# Single edits to a minibinder against an Spx/MgsR family protein

The target is a bacterial RNA polymerase-binding regulatory protein of the Spx/MgsR family. The surface that the binder covers consists of loops rich in threonine, serine and glycine, bordered by many lysines and arginines. The binder is a helical miniprotein of 66 residues. All structures and binding effects described here are computed rather than measured.

Target sequence: MALTVYGIPTCGTCKKACQWLDSHGIAYSFVNTKLNPPNRETIADWVNTLGAKPMRNTSGQSYRALGDEKKTWTDDQWIDAFAADAMLLKRPLWVKDSQAVLVGFRASDDELKVALG

Starting binder sequence: PSAALIRRMRRFFYEVGEDEAMEMEDAALARWMRELATGDDVEEMLESFTAEQRRMFYEAKRELLN

Computed backbone of the complex, before any changes:
């Protein structure tokens, strides 16, 4: 019913996701996390649903800058990190009816259709 | 790094969602790619990629580190 895509609109993954949604006639809202970073409570809800691991932007400069201590962080510590720097969030992040359902974009229709249900 | 390698690296970063790479100076871009290719987290990063993203990474890595 209500689909929100969180990401950065100039990113290739986010552009492809929006193009896919448009081509399938799926209505959605887009939230630019660089300009409107999600608050800690929202991030905590996402982490509780998805786990922190799929949400980590492991290729990003912010992630590479964290050093070795990130290897022992709990999900709570990751929630704090994501809240402090939205560039650590992998994008796009998909929220359906206020529940996080998926992170990233794959060309496969099956995985995305299942997540969007 | 050659102009072709620079374009390949920018394409890789675009395809994994790193839009900052589009405006980045060539030397900084190559440093970022090298850090990814030699970092302790490379396996976790590759696990998060699609097959196409992995292919693009290895192509750029091979040329950069030769």
């Amino acid at each position: 019913m209500a689909l929100t895509v969180y990401g950065i609109p100039t990113c290739g993954t986010c552009k492809k996701a929006c193009q896919w949604l448009d081509s399938h006639g799926i209505a959605y809202s887009f939230v630019n996390t660089k300009l409107n970073p999600p608050n800690r409570e929202t991030i905590a809800d996402w982490v509780n649903t998805l786990g922190a691991k799929p949400m980590r932007n492991t290729s990003g400069q912010s992630y590479r800058a964290l050093g070795d201590e990130k290897k022992t962080w709990t999900d709570d510590q990751w929630i704090d990190a994501f809240a402090a720097d939205a560039m650590l969030l992998k994008r796009p992040l998909w929220v359906k009816d206020s529940q996080a359902v998926l992170v990233g974009f794959r060309a496969s229709d099956d995985e995305l259709k299942v997540a969007l249900g | 790094p050659s102009a072709a390698l620079i374009r390949r690296m920018r394409r890789f970063f675009y395809e994994v969602g790193e839009d900052e790479a589009m405006e980045m100076e060539d030397a900084a871009l190559a440093r970022w790619m090298r850090e990814l290719a030699t970092g302790d987290d490379v396996e976790e990063m590759l696990e998060s990629f699609t097959a196409e993203q992995r292919r693009m990474f290895y192509e750029a890595k091979r040329e950069l580190l030769n």

In the starting design, binder W32, L36, M45 and F49 gather around the target loop that runs from N57 to G60, and binder E18 hydrogen bonds to the same loop. Binder Y14 and D19 meet a second target loop, T10 to G12. Further out, binder E15, D41, E44 and E47 pair with basic target side chains.

Each mutant carries one edit and is compared with the current lead, the best design up to that point, which is initially the starting design.

## V16Y

V16Y gives a large predicted loss and is discarded. Binder V16, at the end of helix 1, only grazes target T13 and S59, and with tyrosine there the complex cannot be modelled reliably. The ring may be too bulky for the space between the two target loops, though no dependable structure confirms this.

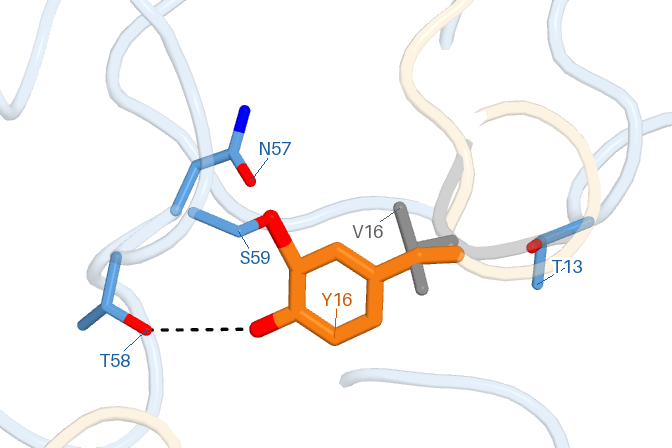
Binder edit V16Y, with the old side chain in gray, the new one in orange and target T13, N57, T58 and S59 in blue. Only one of the repeated predictions is pictured each time, with dashes for its possible hydrogen bonds; a bond that most other predictions lack is treated as absent in the text.

## Y14F

Y14F produces a predicted loss. Binder Y14 in helix 1 rests against target G12. Phenylalanine keeps that contact, reaches target K15 and forms a backbone hydrogen bond with G12. Elsewhere, binder D19 leaves target C11 and binder D41 loses its salt bridge to target R64, so removing the hydroxyl may shift how the binder sits.

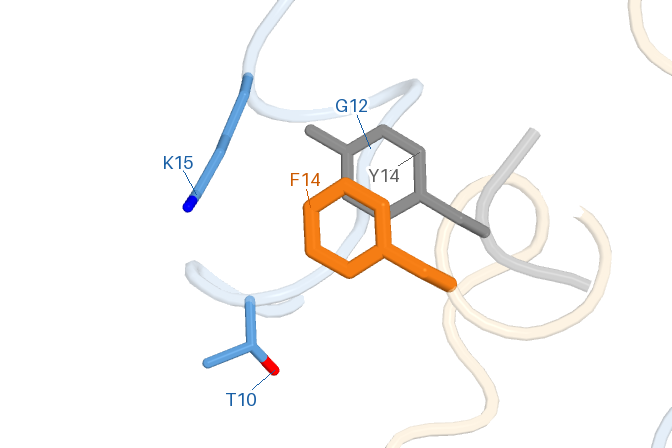
Binder edit Y14F beside target T10, G12 and K15.

## F49Y

The F49Y mutant shows a predicted loss. Binder F49, in the loop after helix 4, lies against target S59. Tyrosine makes only faint contact there, and neighbouring binder S48 loses its hydrogen bond to target T58. The added hydroxyl probably does not fit without displacing the ring and the adjoining backbone.

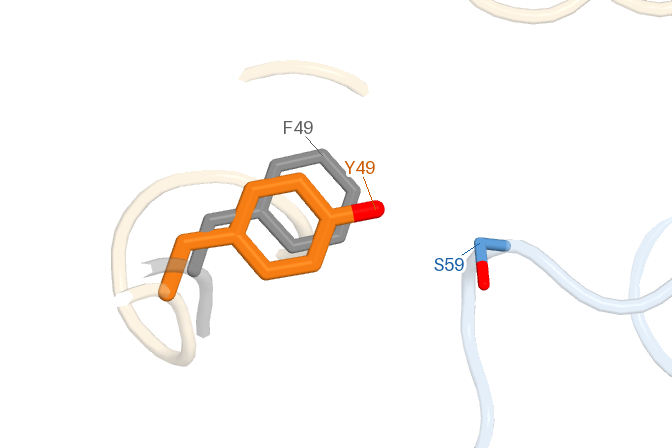
Binder edit F49Y beside target S59.

## Y14S

A predicted loss follows from Y14S. The serine backbone hydrogen bonds to target G12, but the packing supplied by the ring is gone, as is the salt bridge from binder D41 to target R64. Since neither a bare ring nor a small hydroxyl side chain replaces tyrosine, the position seems to use the whole residue.

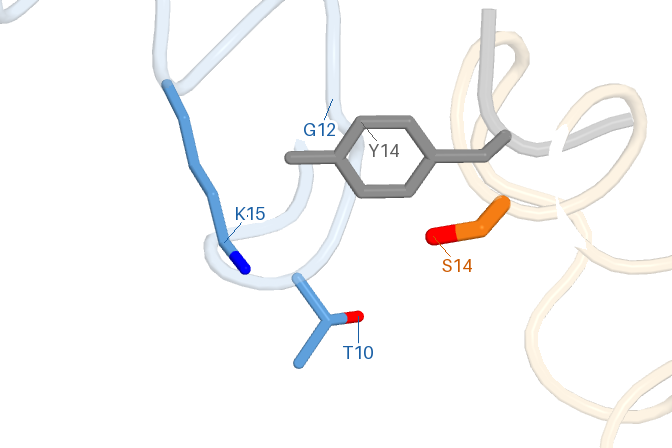
Binder edit Y14S with target T10, G12 and K15.

## E18D

E18D leads to a predicted loss. From the loop between helices 1 and 2, binder E18 hydrogen bonds to target N57, S59 and the G60 backbone, and forms a salt bridge with target R91. Aspartate keeps none of these bonds. Binder D19 also leaves target T10 and C11, pairing with target K34 instead. Because the charge is unchanged, shorter reach is the likely cause.

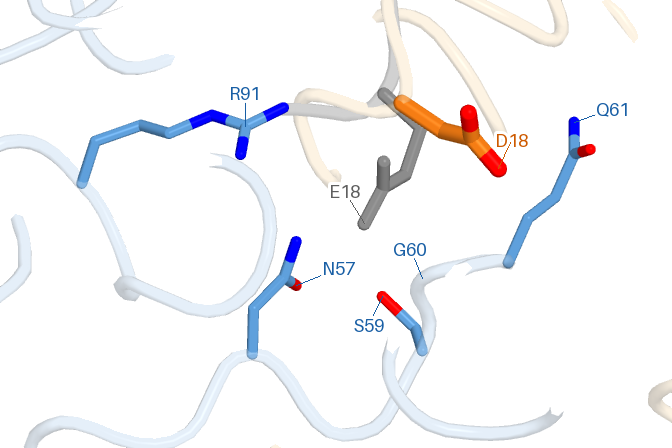
Binder edit E18D among target N57, S59, G60, Q61 and R91.

## E35K

The charge reversal E35K brings a predicted loss. At this helix 3 position, both residues hydrogen bond to target R64 through the binder backbone. In the mutant, that arginine gains contact with binder W32 but loses its salt bridge to binder D41. A nearby positive charge plausibly pushes it into a less useful position.

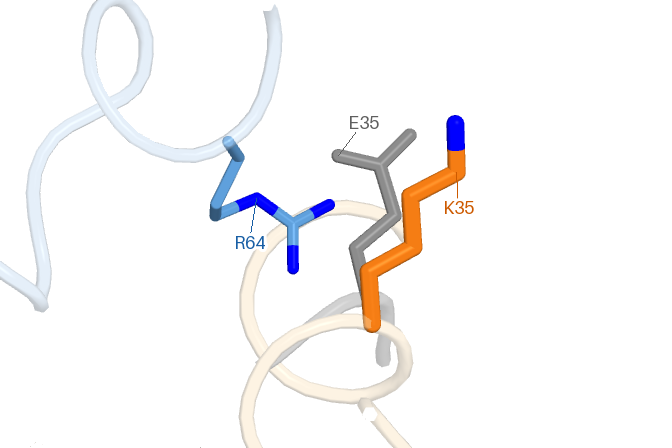
Binder edit E35K next to target R64.

## E18I

With E18I, the result is a predicted loss. Isoleucine leans on target S59, but its side chain cannot make the hydrogen bonds of glutamate. Binder D19 turns from target T10 to target R91, and binder W32 loses its bond to the target S59 backbone. Hydrophobic contact appears to be a poor substitute at this polar site.

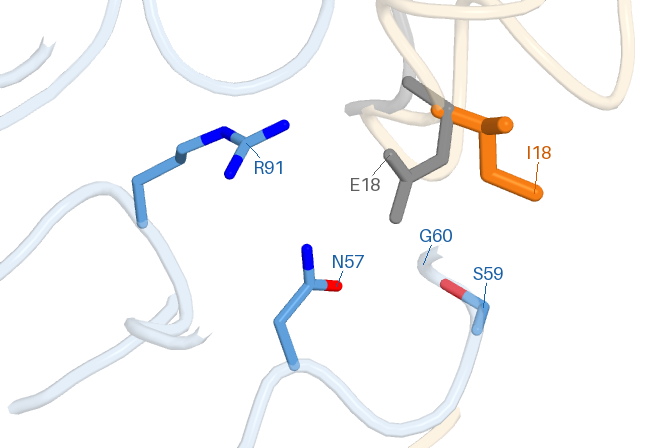
Binder edit E18I with target N57, S59, G60 and R91.

## E18M

E18M registers a predicted loss. Methionine approaches glutamate in length but lacks the polar tip that engages target N57 and S59. That difference may be responsible, although the mutant yields no trustworthy binding arrangement from which to read contacts.

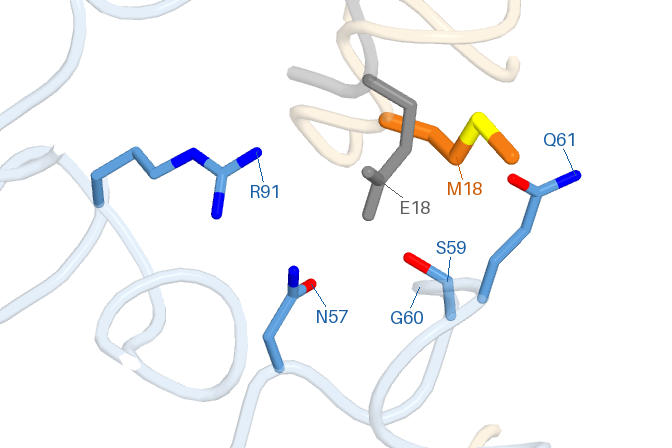
Binder edit E18M near target N57, S59, G60, Q61 and R91.

## D19T

D19T results in a predicted loss. Binder D19, at the start of helix 2, hydrogen bonds to target T10 and sits against both T10 and C11. Threonine retains only the packing on T10, and the salt bridge from binder D41 to target R64 disappears. Its short, branched side chain seems unable to engage this loop as fully.

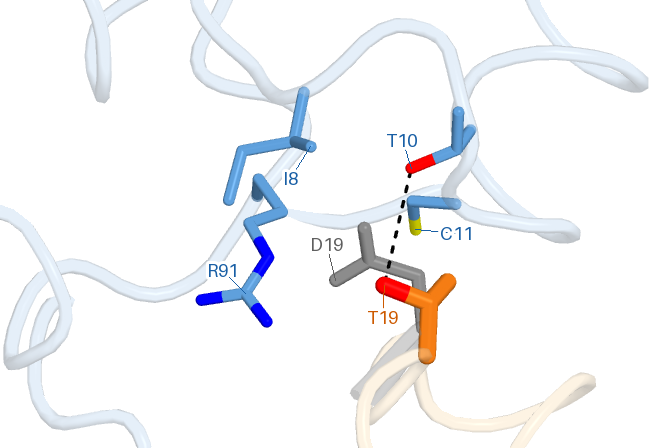
Binder edit D19T with target I8, T10, C11 and R91.

## G17A

Adding a methyl group through G17A causes a predicted loss. This binder loop position keeps its backbone hydrogen bond to target R91, yet binder D19 stops packing against target T10 and binder D40 loses its salt bridge to target K71. Glycine may allow a turn geometry or close approach that a side chain disturbs.

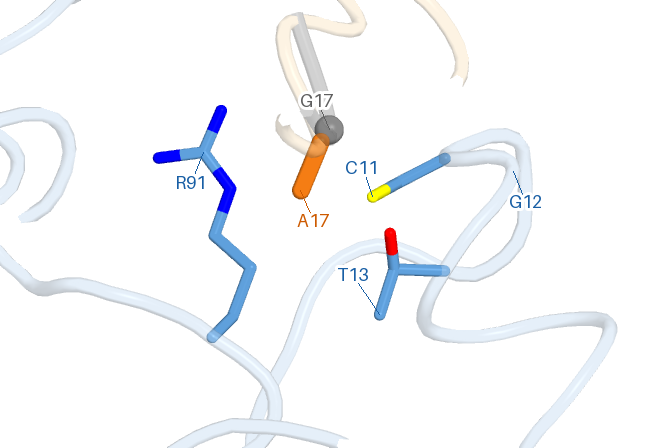
Binder edit G17A beside target C11, G12, T13 and R91.

## E18A

Truncation by E18A gives a predicted loss. Alanine gives up the polar network of glutamate and hardly reaches target S59, while binder G17 loses its bond to target R91. Binder D19 swaps target T10 for R91, and binder E20 bonds to the target Q61 backbone, but these adjustments apparently cannot compensate.

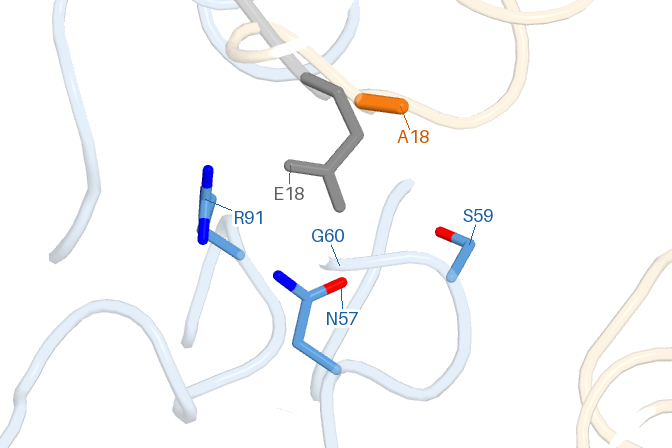
Binder edit E18A with target N57, S59, G60 and R91.

## E15Q

The outcome of E15Q is a predicted loss, leaving the starting design as the current lead. Binder E15 in helix 1 forms a salt bridge with target K16, which neutral glutamine cannot do. The missing charge is a reasonable explanation, but the mutant's placement on the target is too uncertain to check it.

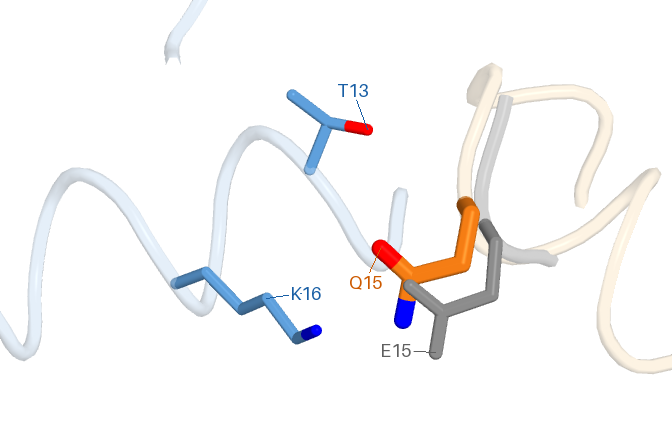
Binder edit E15Q near target T13 and K16.

## M22Q

M22Q gives a predicted gain and becomes the current lead. Neither methionine nor glutamine at this helix 2 position touches the target consistently, so the contacts do not explain the result. A polar residue might simply suit the local environment within the binder.

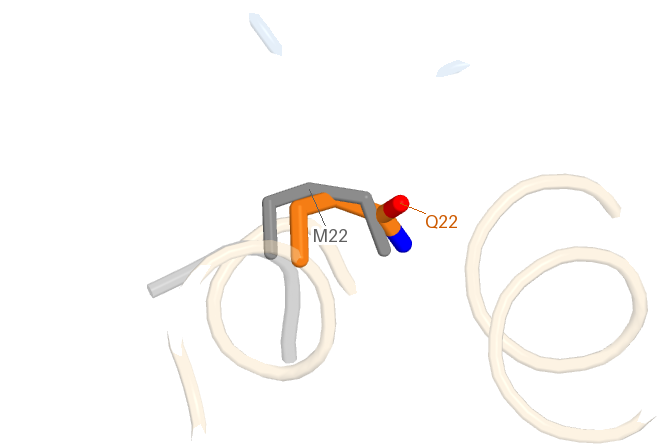
Binder edit M22Q, with no target residue near enough to be drawn.

## D40P

Added to M22Q, D40P yields a predicted gain and is carried forward. Binder D40, in the loop before helix 4, forms a salt bridge with target K71 but also lies near the negative charge of target D68. Proline only brushes both, while binder E35 gains packing and a salt bridge with target R64. Relief of repulsion, a stiffer loop or both could account for the gain.

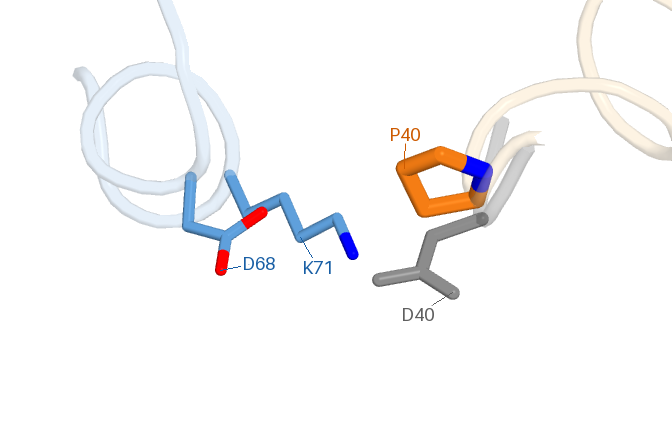
Binder edit D40P beside target D68 and K71.

## D19Y

D19Y leaves predicted binding essentially unchanged, and the current lead remains M22Q+D40P. Tyrosine still covers target T10 and C11, extends to target I8 and M87, and hydrogen bonds to target K34 in place of T10. These additions may just offset what aspartate provides, so a broader contact is not necessarily a better one.

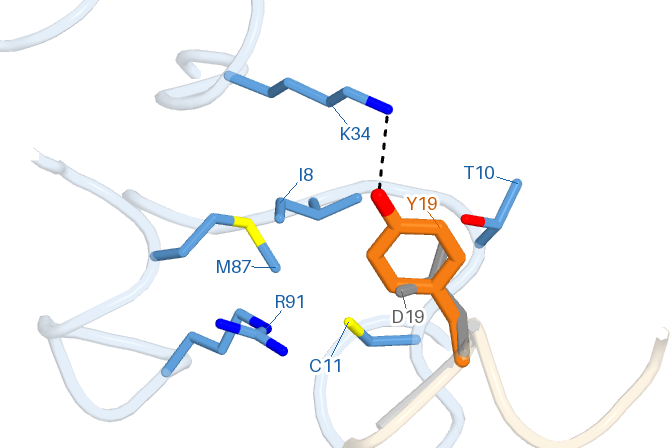
Binder edit D19Y among target I8, T10, C11, K34, M87 and R91.

## E15K

A large predicted loss accompanies E15K. The salt bridge to target K16 vanishes, the new lysine scarcely meets target T13, and binder Y14 loses a backbone hydrogen bond that it makes to target G12 in the current lead. Together with E15Q, this suggests that the position needs a negative charge, with lysine adding repulsion to the missing attraction.

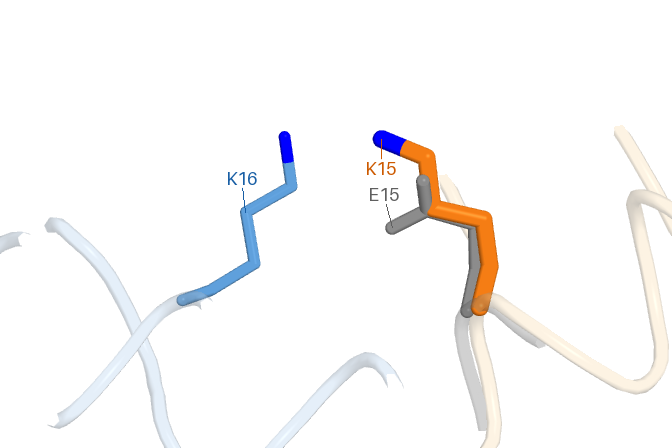
Binder edit E15K next to target K16.

## G17D

G17D comes out as a predicted loss. Aspartate keeps the backbone bond to target R91, packs against target C11, T13 and R91, and hydrogen bonds to T13 and the target backbone from G12 to C14. However, binder D19 moves from target T10 toward target I8 and K34. As with alanine, disturbing the glycine turn may cost more than a side chain returns.

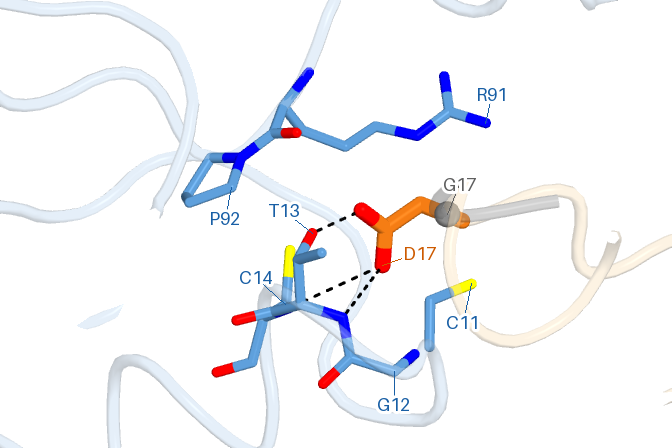
Binder edit G17D with target C11, G12, T13, C14, R91 and P92.

## E18Q

E18Q delivers a predicted gain and joins the current lead. Glutamine preserves the hydrogen bonds to target N57 and S59, while giving up the bond to the target G60 backbone and the salt bridge to target R91. Binder D19 now pairs with R91 without leaving target T10, although binder Y14 loses its backbone bond to target G12. Across the variants at binder position 18, reach combined with a polar tip appears to matter more than charge.

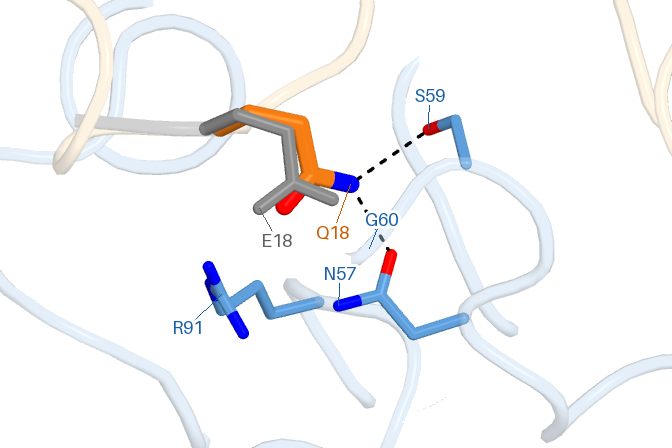
Binder edit E18Q with target N57, S59, G60 and R91.

## M22Q+D40P+E18Q

The best design overall is M22Q+D40P+E18Q. It shows a large predicted gain over the starting design, and its interface is modelled with confidence.

Final binder sequence: PSAALIRRMRRFFYEVGQDEAQEMEDAALARWMRELATGPDVEEMLESFTAEQRRMFYEAKRELLN

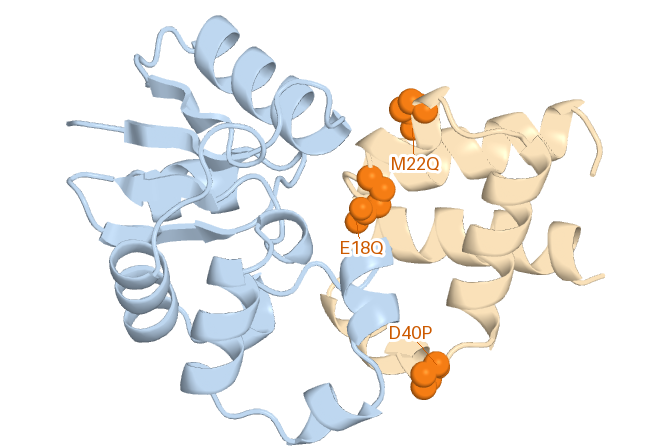
The whole final complex, with the target in pale blue, the binder in pale orange and the side chains changed by M22Q+D40P+E18Q as orange spheres.

## What this target wants from a binder

At the target loop from N57 to G60, the predictions favor large hydrophobic side chains alongside well-placed polar ones. Binder W32, L36, M45 and F49 supply the packing, and binder S48 hydrogen bonds to target T58. Of these, only position 49 is tested, and it prefers phenylalanine to tyrosine. Binder position 18 does best with glutamine, which reaches target N57 and S59, while shorter or nonpolar residues bring predicted losses.

Near target T10 to G12, the favored binder residues are tyrosine at 14, a compact valine at 16 and glycine at 17. Position 19 accepts aspartate or, as tested alongside binder E18, tyrosine, but fares worse with threonine.

Along the basic rim, the predictions favor acidic binder residues, notably E15 opposite target K16 and E35 opposite target R64, with binder D41, E44 and E47 also forming salt bridges. Proline is preferred to aspartate at binder position 40, near the acidic target D68, and glutamine to methionine at binder position 22, outside the contact surface. The changes to avoid are lysines facing the basic rim, a bulky ring at binder position 16 and side chains at binder position 17, even when they add contacts.